Biochemist: The target is a histidine kinase from Betaproteobacteria, possibly just one domain of it.

Target sequence: MAIGFYCNREVVITEPGTNVLEAAQLMRQYHVGTLVVAEKVDGIVRPKGIVTDRDLVLGVMAADLKPDTILVSDIMPDSLYTVRDEESVSETMRIMRSHGVRRILVVDWQGGLQGIVSVDDLIALLTEEMQELAKLIAREQERERATRK

Starting binder: QRLSPRERRRVFAAMFAAYSESGGDPEAFFDRLDRPSPDLNPPRRRLFDQMRDALRGSEPVRRRVFGIFYELAAILRSDR

The predicted pose of the binder on its target:
Amino acid sequence: MAIGFYCNREVVITEPGTNVLEAAQLMRQYHVGTLVVAEKVDGIVRPKGIVTDRDLVLGVMAADLKPDTILVSDIMPDSLYTVRDEESVSETMRIMRSHGVRRILVVDWQGGLQGIVSVDDLIALLTEEMQELAKLIAREQERERATRK
Amino acid sequence: QRLSPRERRRVFAAMFAAYSESGGDPEAFFDRLDRPSPDLNPPRRRLFDQMRDALRGSEPVRRRVFGIFYELAAILRSDR
């Protein structure tokens, strides 16, 4: 199955010009630890980065900076990691592992944001797939015993 | 009786923990899965036993599941 089918489409989006105080307030309001920083160009939402509550703690609070004077674009990581919505779950995991990220953005062929995949989303999906495999094997073993006399 | 998605994830987590503690060695993995576990009620125990038996009985299935666990363990160690 393509990752675009499984991704979480309920992402909280902010603009690069959002300050850190506003970003923290959005995280609190929507009960999220991650914001997608994006710009809308010609009707397409193009992601620029991800900012997390950890980024706010380490990049602003621990540095004793005033949150209303710092923009999310000033502190968000320079690297943006994406996968195409047509990629497999397995390839998405491989890309996440290779970049060392717990979250990855899903984009369409135009680079438009479709959603986000977290490691927690992957655990839930893989749990269900493992159970289906175990059921299939158990049914085959049961059928083999029933046909032997 | 059907287990909820949350309950199924507990069984998955128990198997993933056994994998992580085994370092990916099949003998150590199954030794851990064969230990008594008071943390699982009877329905969760039944699913656990079914999955353990399936993994023990099929090397191709076991290899695929260990591959998934390997990828997941690496992702979970990420700081980002």
């Amino acid at each position: 199955m393509a990752i675009g089918f499984y991704c979480n489409r309920e992402v909280v989006i902010t603009e690069p010009g959002t300050n850190v105080l506003e970003a923290a307030q959005l995280m609190r309001q929507y009960h999220v630890g991650t914001l997608v920083v994006a710009e809308k160009v010609d009707g397409i939402v193009r992601p620029k980065g991800i900012v997390t509550d950890r980024d706010l703690v380490l990049g602003v609070m621990a540095a004793d900076l005033k949150p209303d004077t710092i923009l999310v674009s000033d502190i968000m990581p320079d690297s943006l990691y994406t996968v195409r919505d047509e990629e497999s779950v397995s390839e998405t995991m491989r890309i996440m592992r290779s970049h060392g990220v717990r979250r990855i953005l899903v984009v369409d062929w135009q680079g438009g944001l479709q959603g986000i995949v977290s490691v927690d989303d992957l655990i839930a999906l893989l749990t269900e797939e493992m159970q289906e495999l175990a059921k299939l094997i158990a049914r085959e073993q049961e059928r083999e015993r029933a046909t032997r006399k | 009786q059907r287990l909820s998605p949350r309950e199924r994830r507990r069984v998955f987590a128990a198997m993933f923990a056994a994998y992580s503690e085994s370092g990916g060695d099949p003998e150590a993995f199954f030794d851990r899965l064969d230990r008594p576990s008071p943390d699982l009620n009877p329905p969760r125990r039944r699913l656990f036993d079914q999955m353990r038996d399936a993994l023990r009985g099929s090397e191709p299935v076991r290899r695929r599941v260990f591959g998934i666990f390997y990828e997941l363990a690496a992702i979970l160690r990420s700081d980002r």

All structures and binding outcomes here come from a model, and none has been measured.

What does R8->K/M51->F/D53->N do to the binder?

Structural biologist: Predicted affinity is about unchanged, so the starting design remains the running best. In helix 1, K8 preserves arginine's salt bridge to the target's E128 and hydrogen bond to Q131. In helix 3, F51 covers the target's M130 and A134 as methionine does and also reaches Q131, while position 53 makes no lasting contact either way.

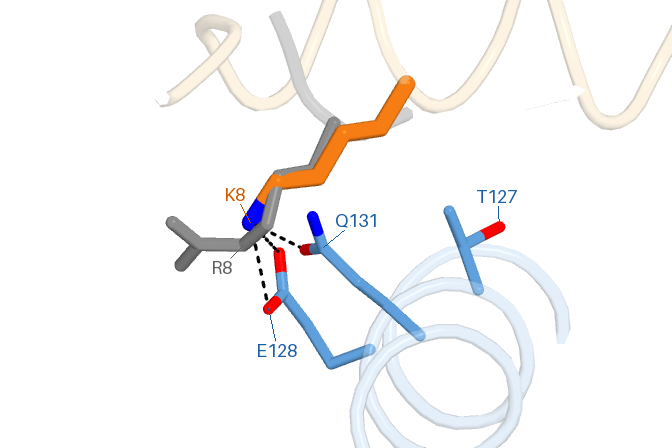
R8->K beside the target's T127, E128 and Q131, with the old side chain gray, the new one orange and target residues blue. Dashes in these pictures mark polar contacts in a single prediction; the discussion ignores those that don't recur across predictions.

Biochemist: And E71->D, in helix 4?

Structural biologist: Predicted affinity increases, and this becomes the running best. Both acids lie against the target's M93 and form a salt bridge with R97, but the binder's Y70 now touches R97 too. The shorter side chain may let the helix settle more snugly there.

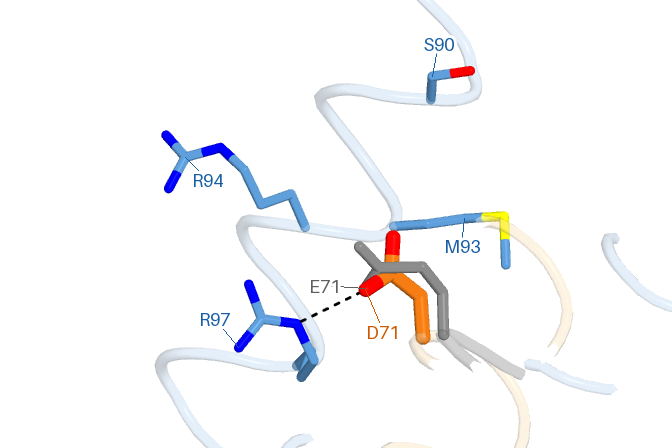
E71->D with the target's M93, R94 and R97.

Biochemist: How does F12->V/L76->F/S78->A fare?

Structural biologist: It comes out behind in the prediction, with no reliable placement on the target. In the running best, F12 covers the target's I123, L126, T127 and M130, L76 rests on V119, and S78 hydrogen-bonds to the backbone of G100. Valine offers less hydrophobic surface and alanine lacks the hydroxyl, but these effects can't be separated.

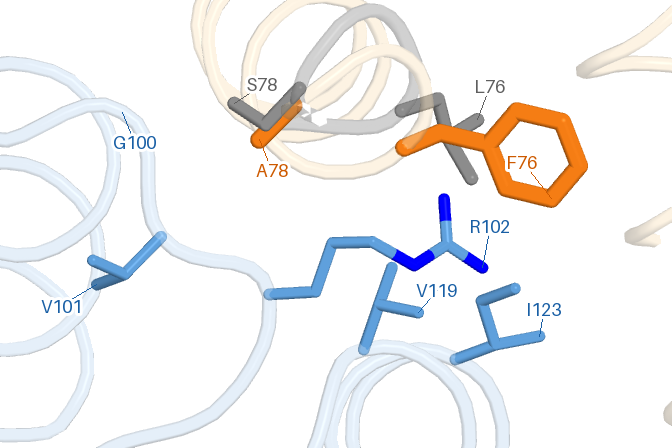
S78->A and L76->F near the target's G100, V101, R102 and V119.

Biochemist: What about R9->Y/F69->V/L72->E?

Structural biologist: This is expected to be a much weaker binder, and its position is uncertain. The original residues touch the target's T127, M130 and I123, respectively. I suspect the glutamate, since burying a charge against isoleucine is costly, though the other swaps may contribute.

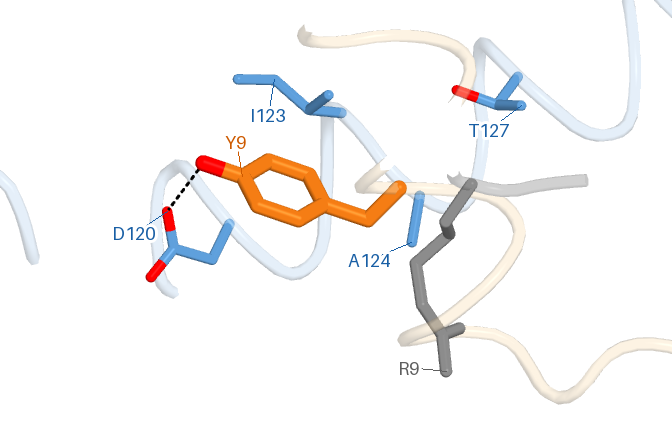
R9->Y near the target's I123, A124 and T127.

Biochemist: Suppose the mutant is R9->Q/L33->A/M51->W.

Structural biologist: Predicted affinity is much higher, making it the running best. Q9 adds the target's A124 to arginine's contact with T127. W51 spans the target's M130, Q131 and A134, where methionine misses Q131, and position 33 stays off the interface. The binder's L55 also takes over from F12 and F69 on M130. The broad indole plausibly fits this stretch of helix well, although this mutant alone can't assign credit.

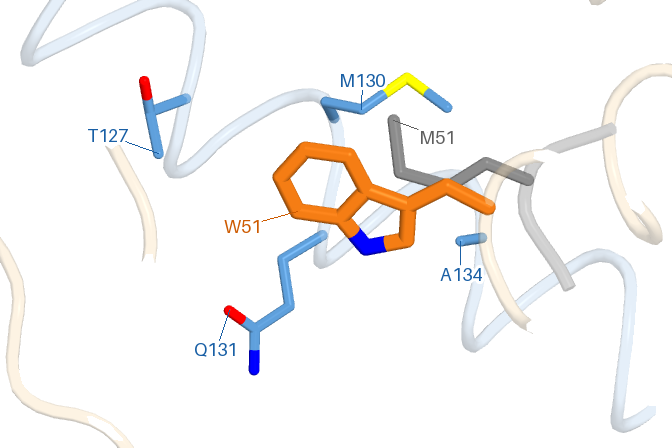
M51->W with the target's M130, Q131 and A134.

Biochemist: Does the charge reversal R32->E matter?

Structural biologist: Predicted affinity hardly moves, and it isn't kept. This position in helix 2 has no steady contact with the target, whichever charge it carries.

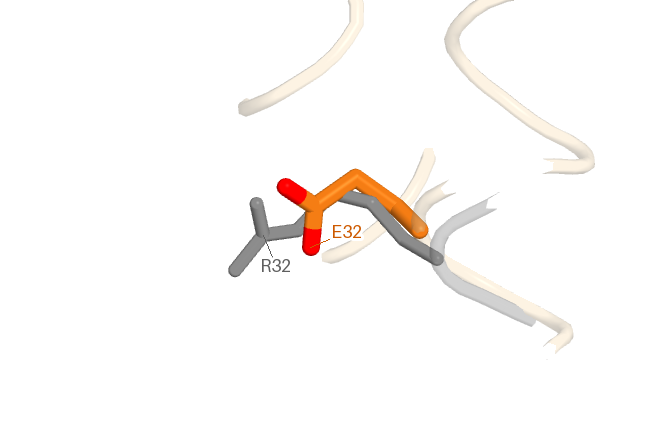
R32->E, with no target residue near enough to draw.

Biochemist: What happens with Q9->V/F12->H/A74->P?

Structural biologist: Predicted affinity decreases sharply, and no dependable complex emerges. Q9 normally meets the target's A124 and T127, F12 covers I123, L126 and T127, and A74 touches R97. Histidine is more polar than phenylalanine, and proline could distort helix 4, so there are several possible causes.

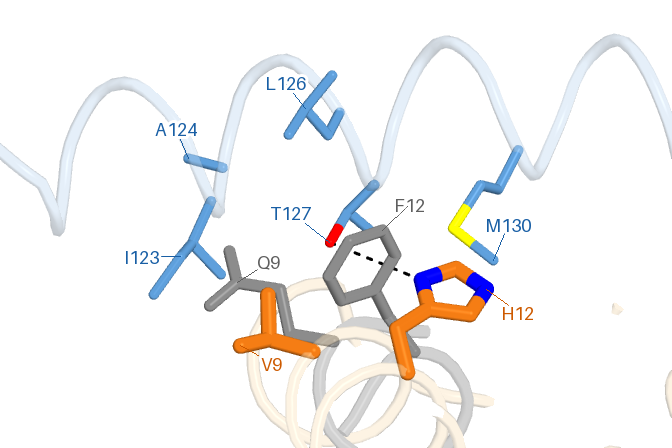
F12->H and Q9->V by the target's I123, A124, L126 and T127.

Biochemist: And R8->L/Q9->R/W51->M?

Structural biologist: That mutant comes out far behind in the prediction. L8 touches the target's Q131 but gives up the hydrogen bond to it and the salt bridge to E128. R9 only grazes T127, and M51 no longer reaches Q131. The binder's L55 and V65 also leave the target's M130, which suggests looser packing overall.

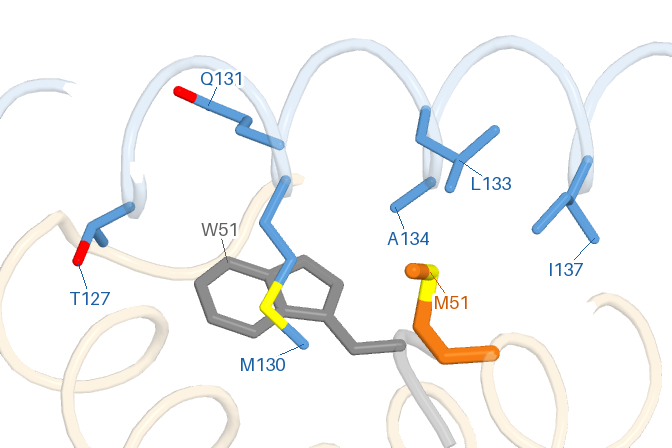
W51->M with the target's M130, Q131 and A134.

Biochemist: What does F12->V do on its own?

Structural biologist: Predicted affinity is much lower. Valine touches the target's T127 and M130 but loses I123 and L126, and the binder's W51 and A54 come away from A134. I infer that the large ring fills a hydrophobic patch that valine is too short to cover.

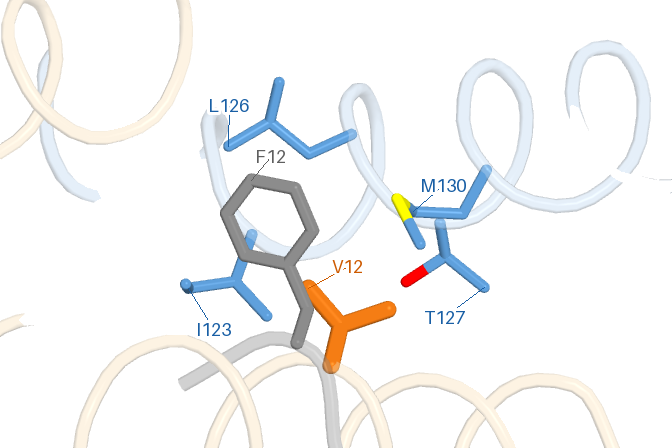
F12->V with the target's I123, L126, T127 and M130.

Biochemist: How about D53->Q/I75->D/L76->E?

Structural biologist: Expect a far weaker binder, one the model can't place with confidence. D53 only brushes the target's Q141, but I75 nestles among M93, M96, R97 and V119, and L76 also lies on V119. Despite the arginines nearby, this largely hydrophobic surface probably can't compensate for stripping water from acids.

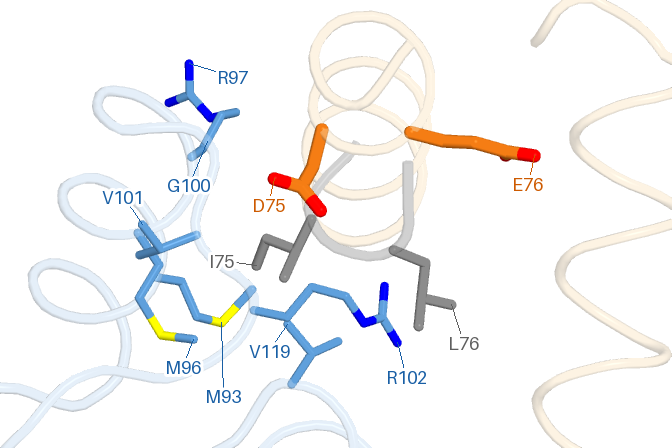
I75->D and L76->E near the target's M93, M96, R97 and V119.

Biochemist: What if the only swap is W51->F?

Structural biologist: Predicted affinity decreases a great deal. Phenylalanine keeps the target's M130 but loses Q131 and A134, and the binder's L55 slips off M130. This isolates tryptophan's contribution. Since phenylalanine also brings no gain in the first mutant, the indole's size and shape seem to matter beyond its being aromatic.

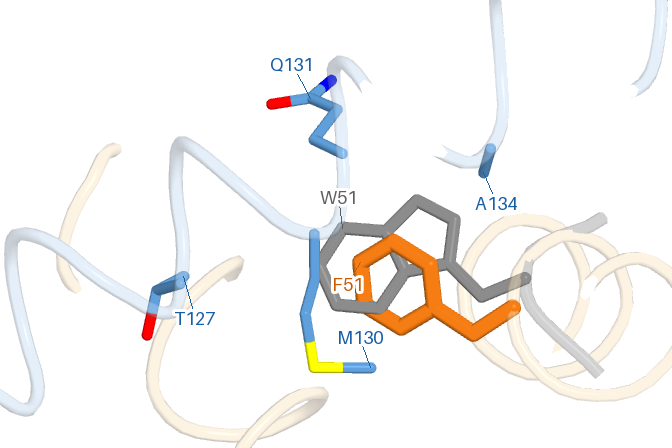
W51->F with the target's M130, Q131 and A134.

Biochemist: Where does A54->L/L76->F/S78->A land?

Structural biologist: Behind the running best in the prediction. L54 adds the target's L133 to A134 and I137, but the binder's W51 loses A134 and V61 loses I137, perhaps through crowding. F76 stays on the target's V119 without leucine's backbone hydrogen bond to R102, and A78 can't make serine's bond to G100. Any of these could be responsible.

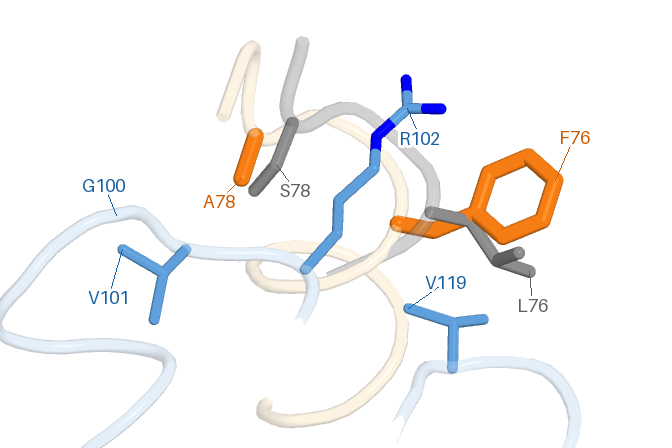
S78->A and L76->F with the target's G100, V101, R102 and V119.

Biochemist: And L47->M, in helix 3?

Structural biologist: Predicted affinity is much the same, so leucine stays. Methionine rests against the target's Q131, which leucine scarcely reaches, but that extra contact with a polar side chain seems worth little.

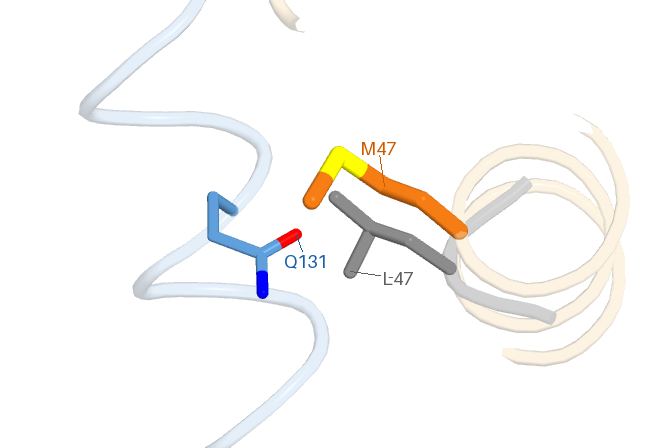
L47->M beside the target's Q131.

Biochemist: What comes of R8->N/Y70->Q/D71->Q?

Structural biologist: It is expected to be a much weaker binder. N8 loses the salt bridge to the target's E128 and the hydrogen bond to Q131. Q70 and Q71 both let go of the target's R97, removing the salt bridge there as well. Neutral amides seem poor substitutes opposite these charges, though the individual costs are unknown.

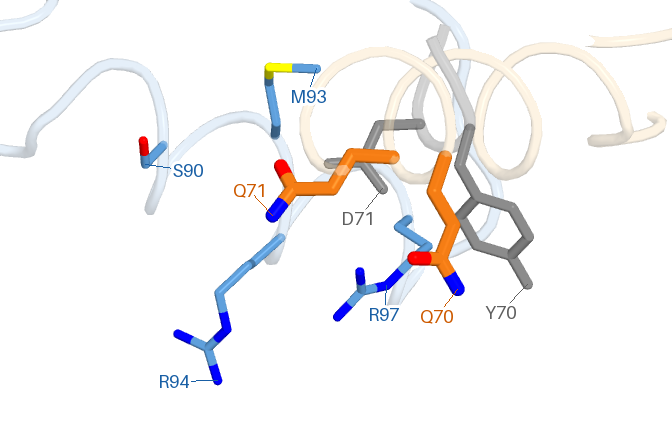
D71->Q and Y70->Q near the target's M93, R94 and R97.

Biochemist: How does A13->L/R64->Y/A74->G compare?

Structural biologist: It comes out ahead in the prediction and becomes the running best. Neither A13 nor R64 has a steady partner, whereas L13 reaches the target's I123, and Y64 lies on L133 and E129, hydrogen-bonding to the latter. G74 keeps little of alanine's contact with R97. The wider hydrophobic coverage is a likely explanation, but no swap is tested alone.

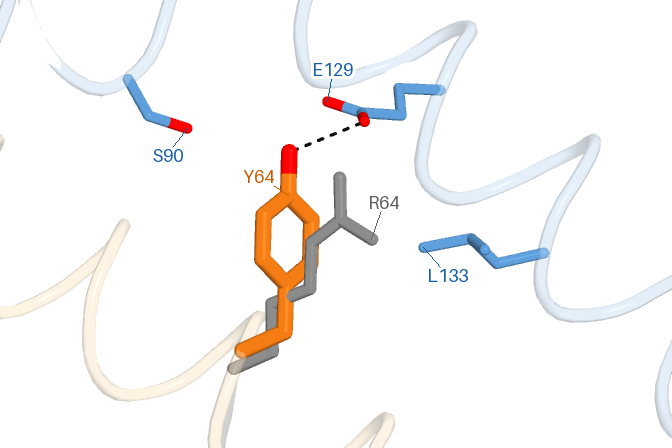
R64->Y with the target's E129 and L133.

Biochemist: And R8->M/L72->E/I75->L?

Structural biologist: Predicted affinity is far lower, with no trustworthy arrangement of the complex. Methionine can't replace R8's salt bridge to the target's E128, and leucine changes the shape that I75 presents to M93, M96 and V119. Glutamate again displaces L72, which now rests on the target's M93 and I123. Both mutants carrying it fare badly, consistent with a penalty for buried charge.

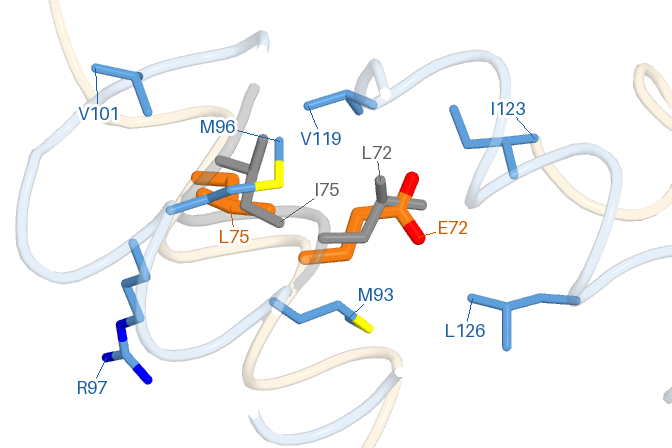
I75->L and L72->E near the target's M93, M96, V119 and I123.

Biochemist: What about R8->K/E21->R/D71->E?

Structural biologist: It comes out roughly level in the prediction and isn't adopted. K8 keeps the salt bridge to the target's E128 and hydrogen-bonds to Q131, while position 21 makes no steady contact. E71 forms salt bridges with the target's R94 and R97, which D71 merely touches in the running best. Lost hydrogen bonds, from the binder's W51 to Q131 and R80 to R102, may offset that.

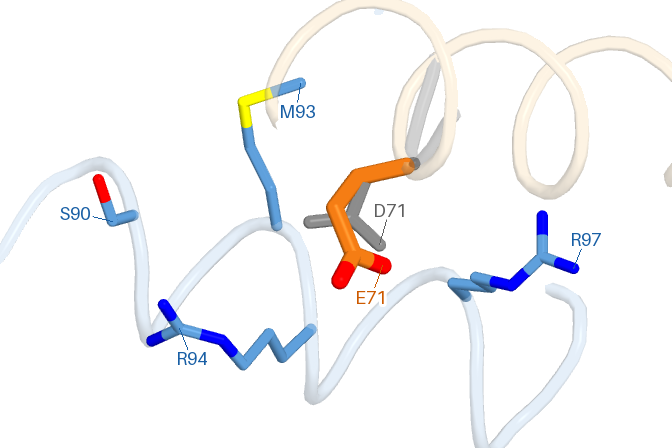
D71->E with the target's M93, R94 and R97.

Biochemist: And W51->L/D71->E/R80->Y?

Structural biologist: Predicted affinity decreases. L51 holds the target's M130 and A134 but loses tryptophan's packing and hydrogen bond with Q131. E71 forms a salt bridge with the target's R97, and Y80 adds P77 while keeping the backbone bond to R102. Given the earlier replacements of W51, losing the indole is the likeliest cause.

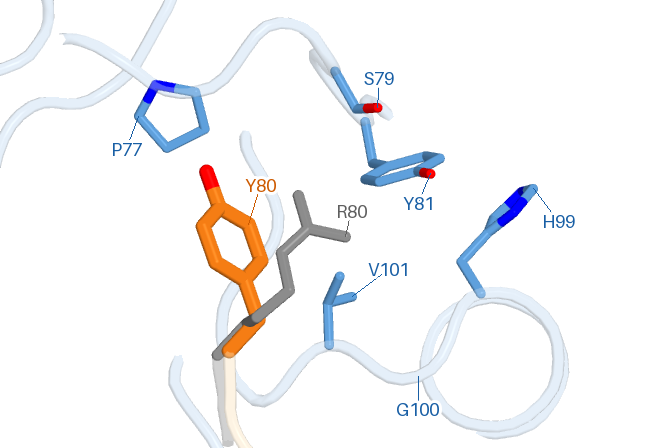
R80->Y near the target's P77, Y81 and V101.

Biochemist: Which design is best overall?

Structural biologist: The one carrying R9->Q/A13->L/L33->A/M51->W/R64->Y/E71->D/A74->G. It is expected to be a much stronger binder than the starting design, and its modelled interface is confident.

Final binder: QRLSPRERQRVFLAMFAAYSESGGDPEAFFDRADRPSPDLNPPRRRLFDQWRDALRGSEPVRRYVFGIFYDLAGILRSDR

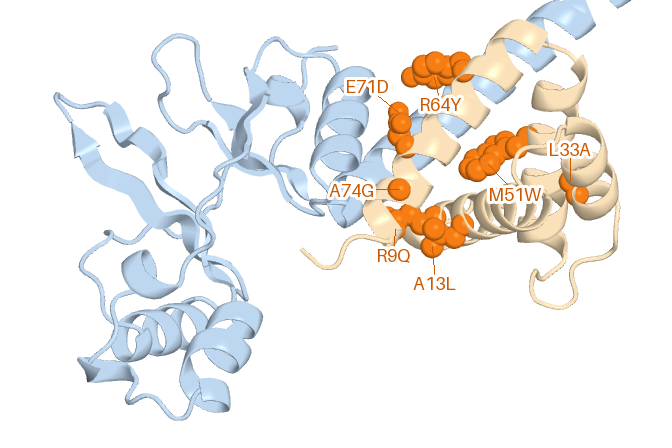
The final complex, with the target pale blue, the binder pale orange and side chains that differ from the start as orange spheres.

Biochemist: So what does this target want from a binder?

Structural biologist: The predictions chiefly favor large aromatic side chains against the target helix running from V119 to I137. The binder's F12 covers I123, L126 and T127, and its W51 spans M130, Q131 and A134. Shrinking either alone is very costly. The binder's Q9, L13 and Y64 extend that coverage, though each arrives alongside other swaps.

With less direct evidence, the predictions favor hydrophobic residues at binder positions 72, 75 and 76, facing the target's M93, M96, V119 and I123, and serine at 78 to bond with G100. They also favor arginine or lysine at 8, opposite the target's E128, and an acid at 71, opposite R97. Aspartate helps there at first, although glutamate looks tolerable later.

The things to avoid are smaller side chains at 12 and 51 and, judging from combined swaps, acids at 72, 75 or 76 and neutral residues at 8 or 71. Extra contacts alone don't ensure higher predicted affinity, especially when a swap disturbs the packing or hydrogen bonds already in place.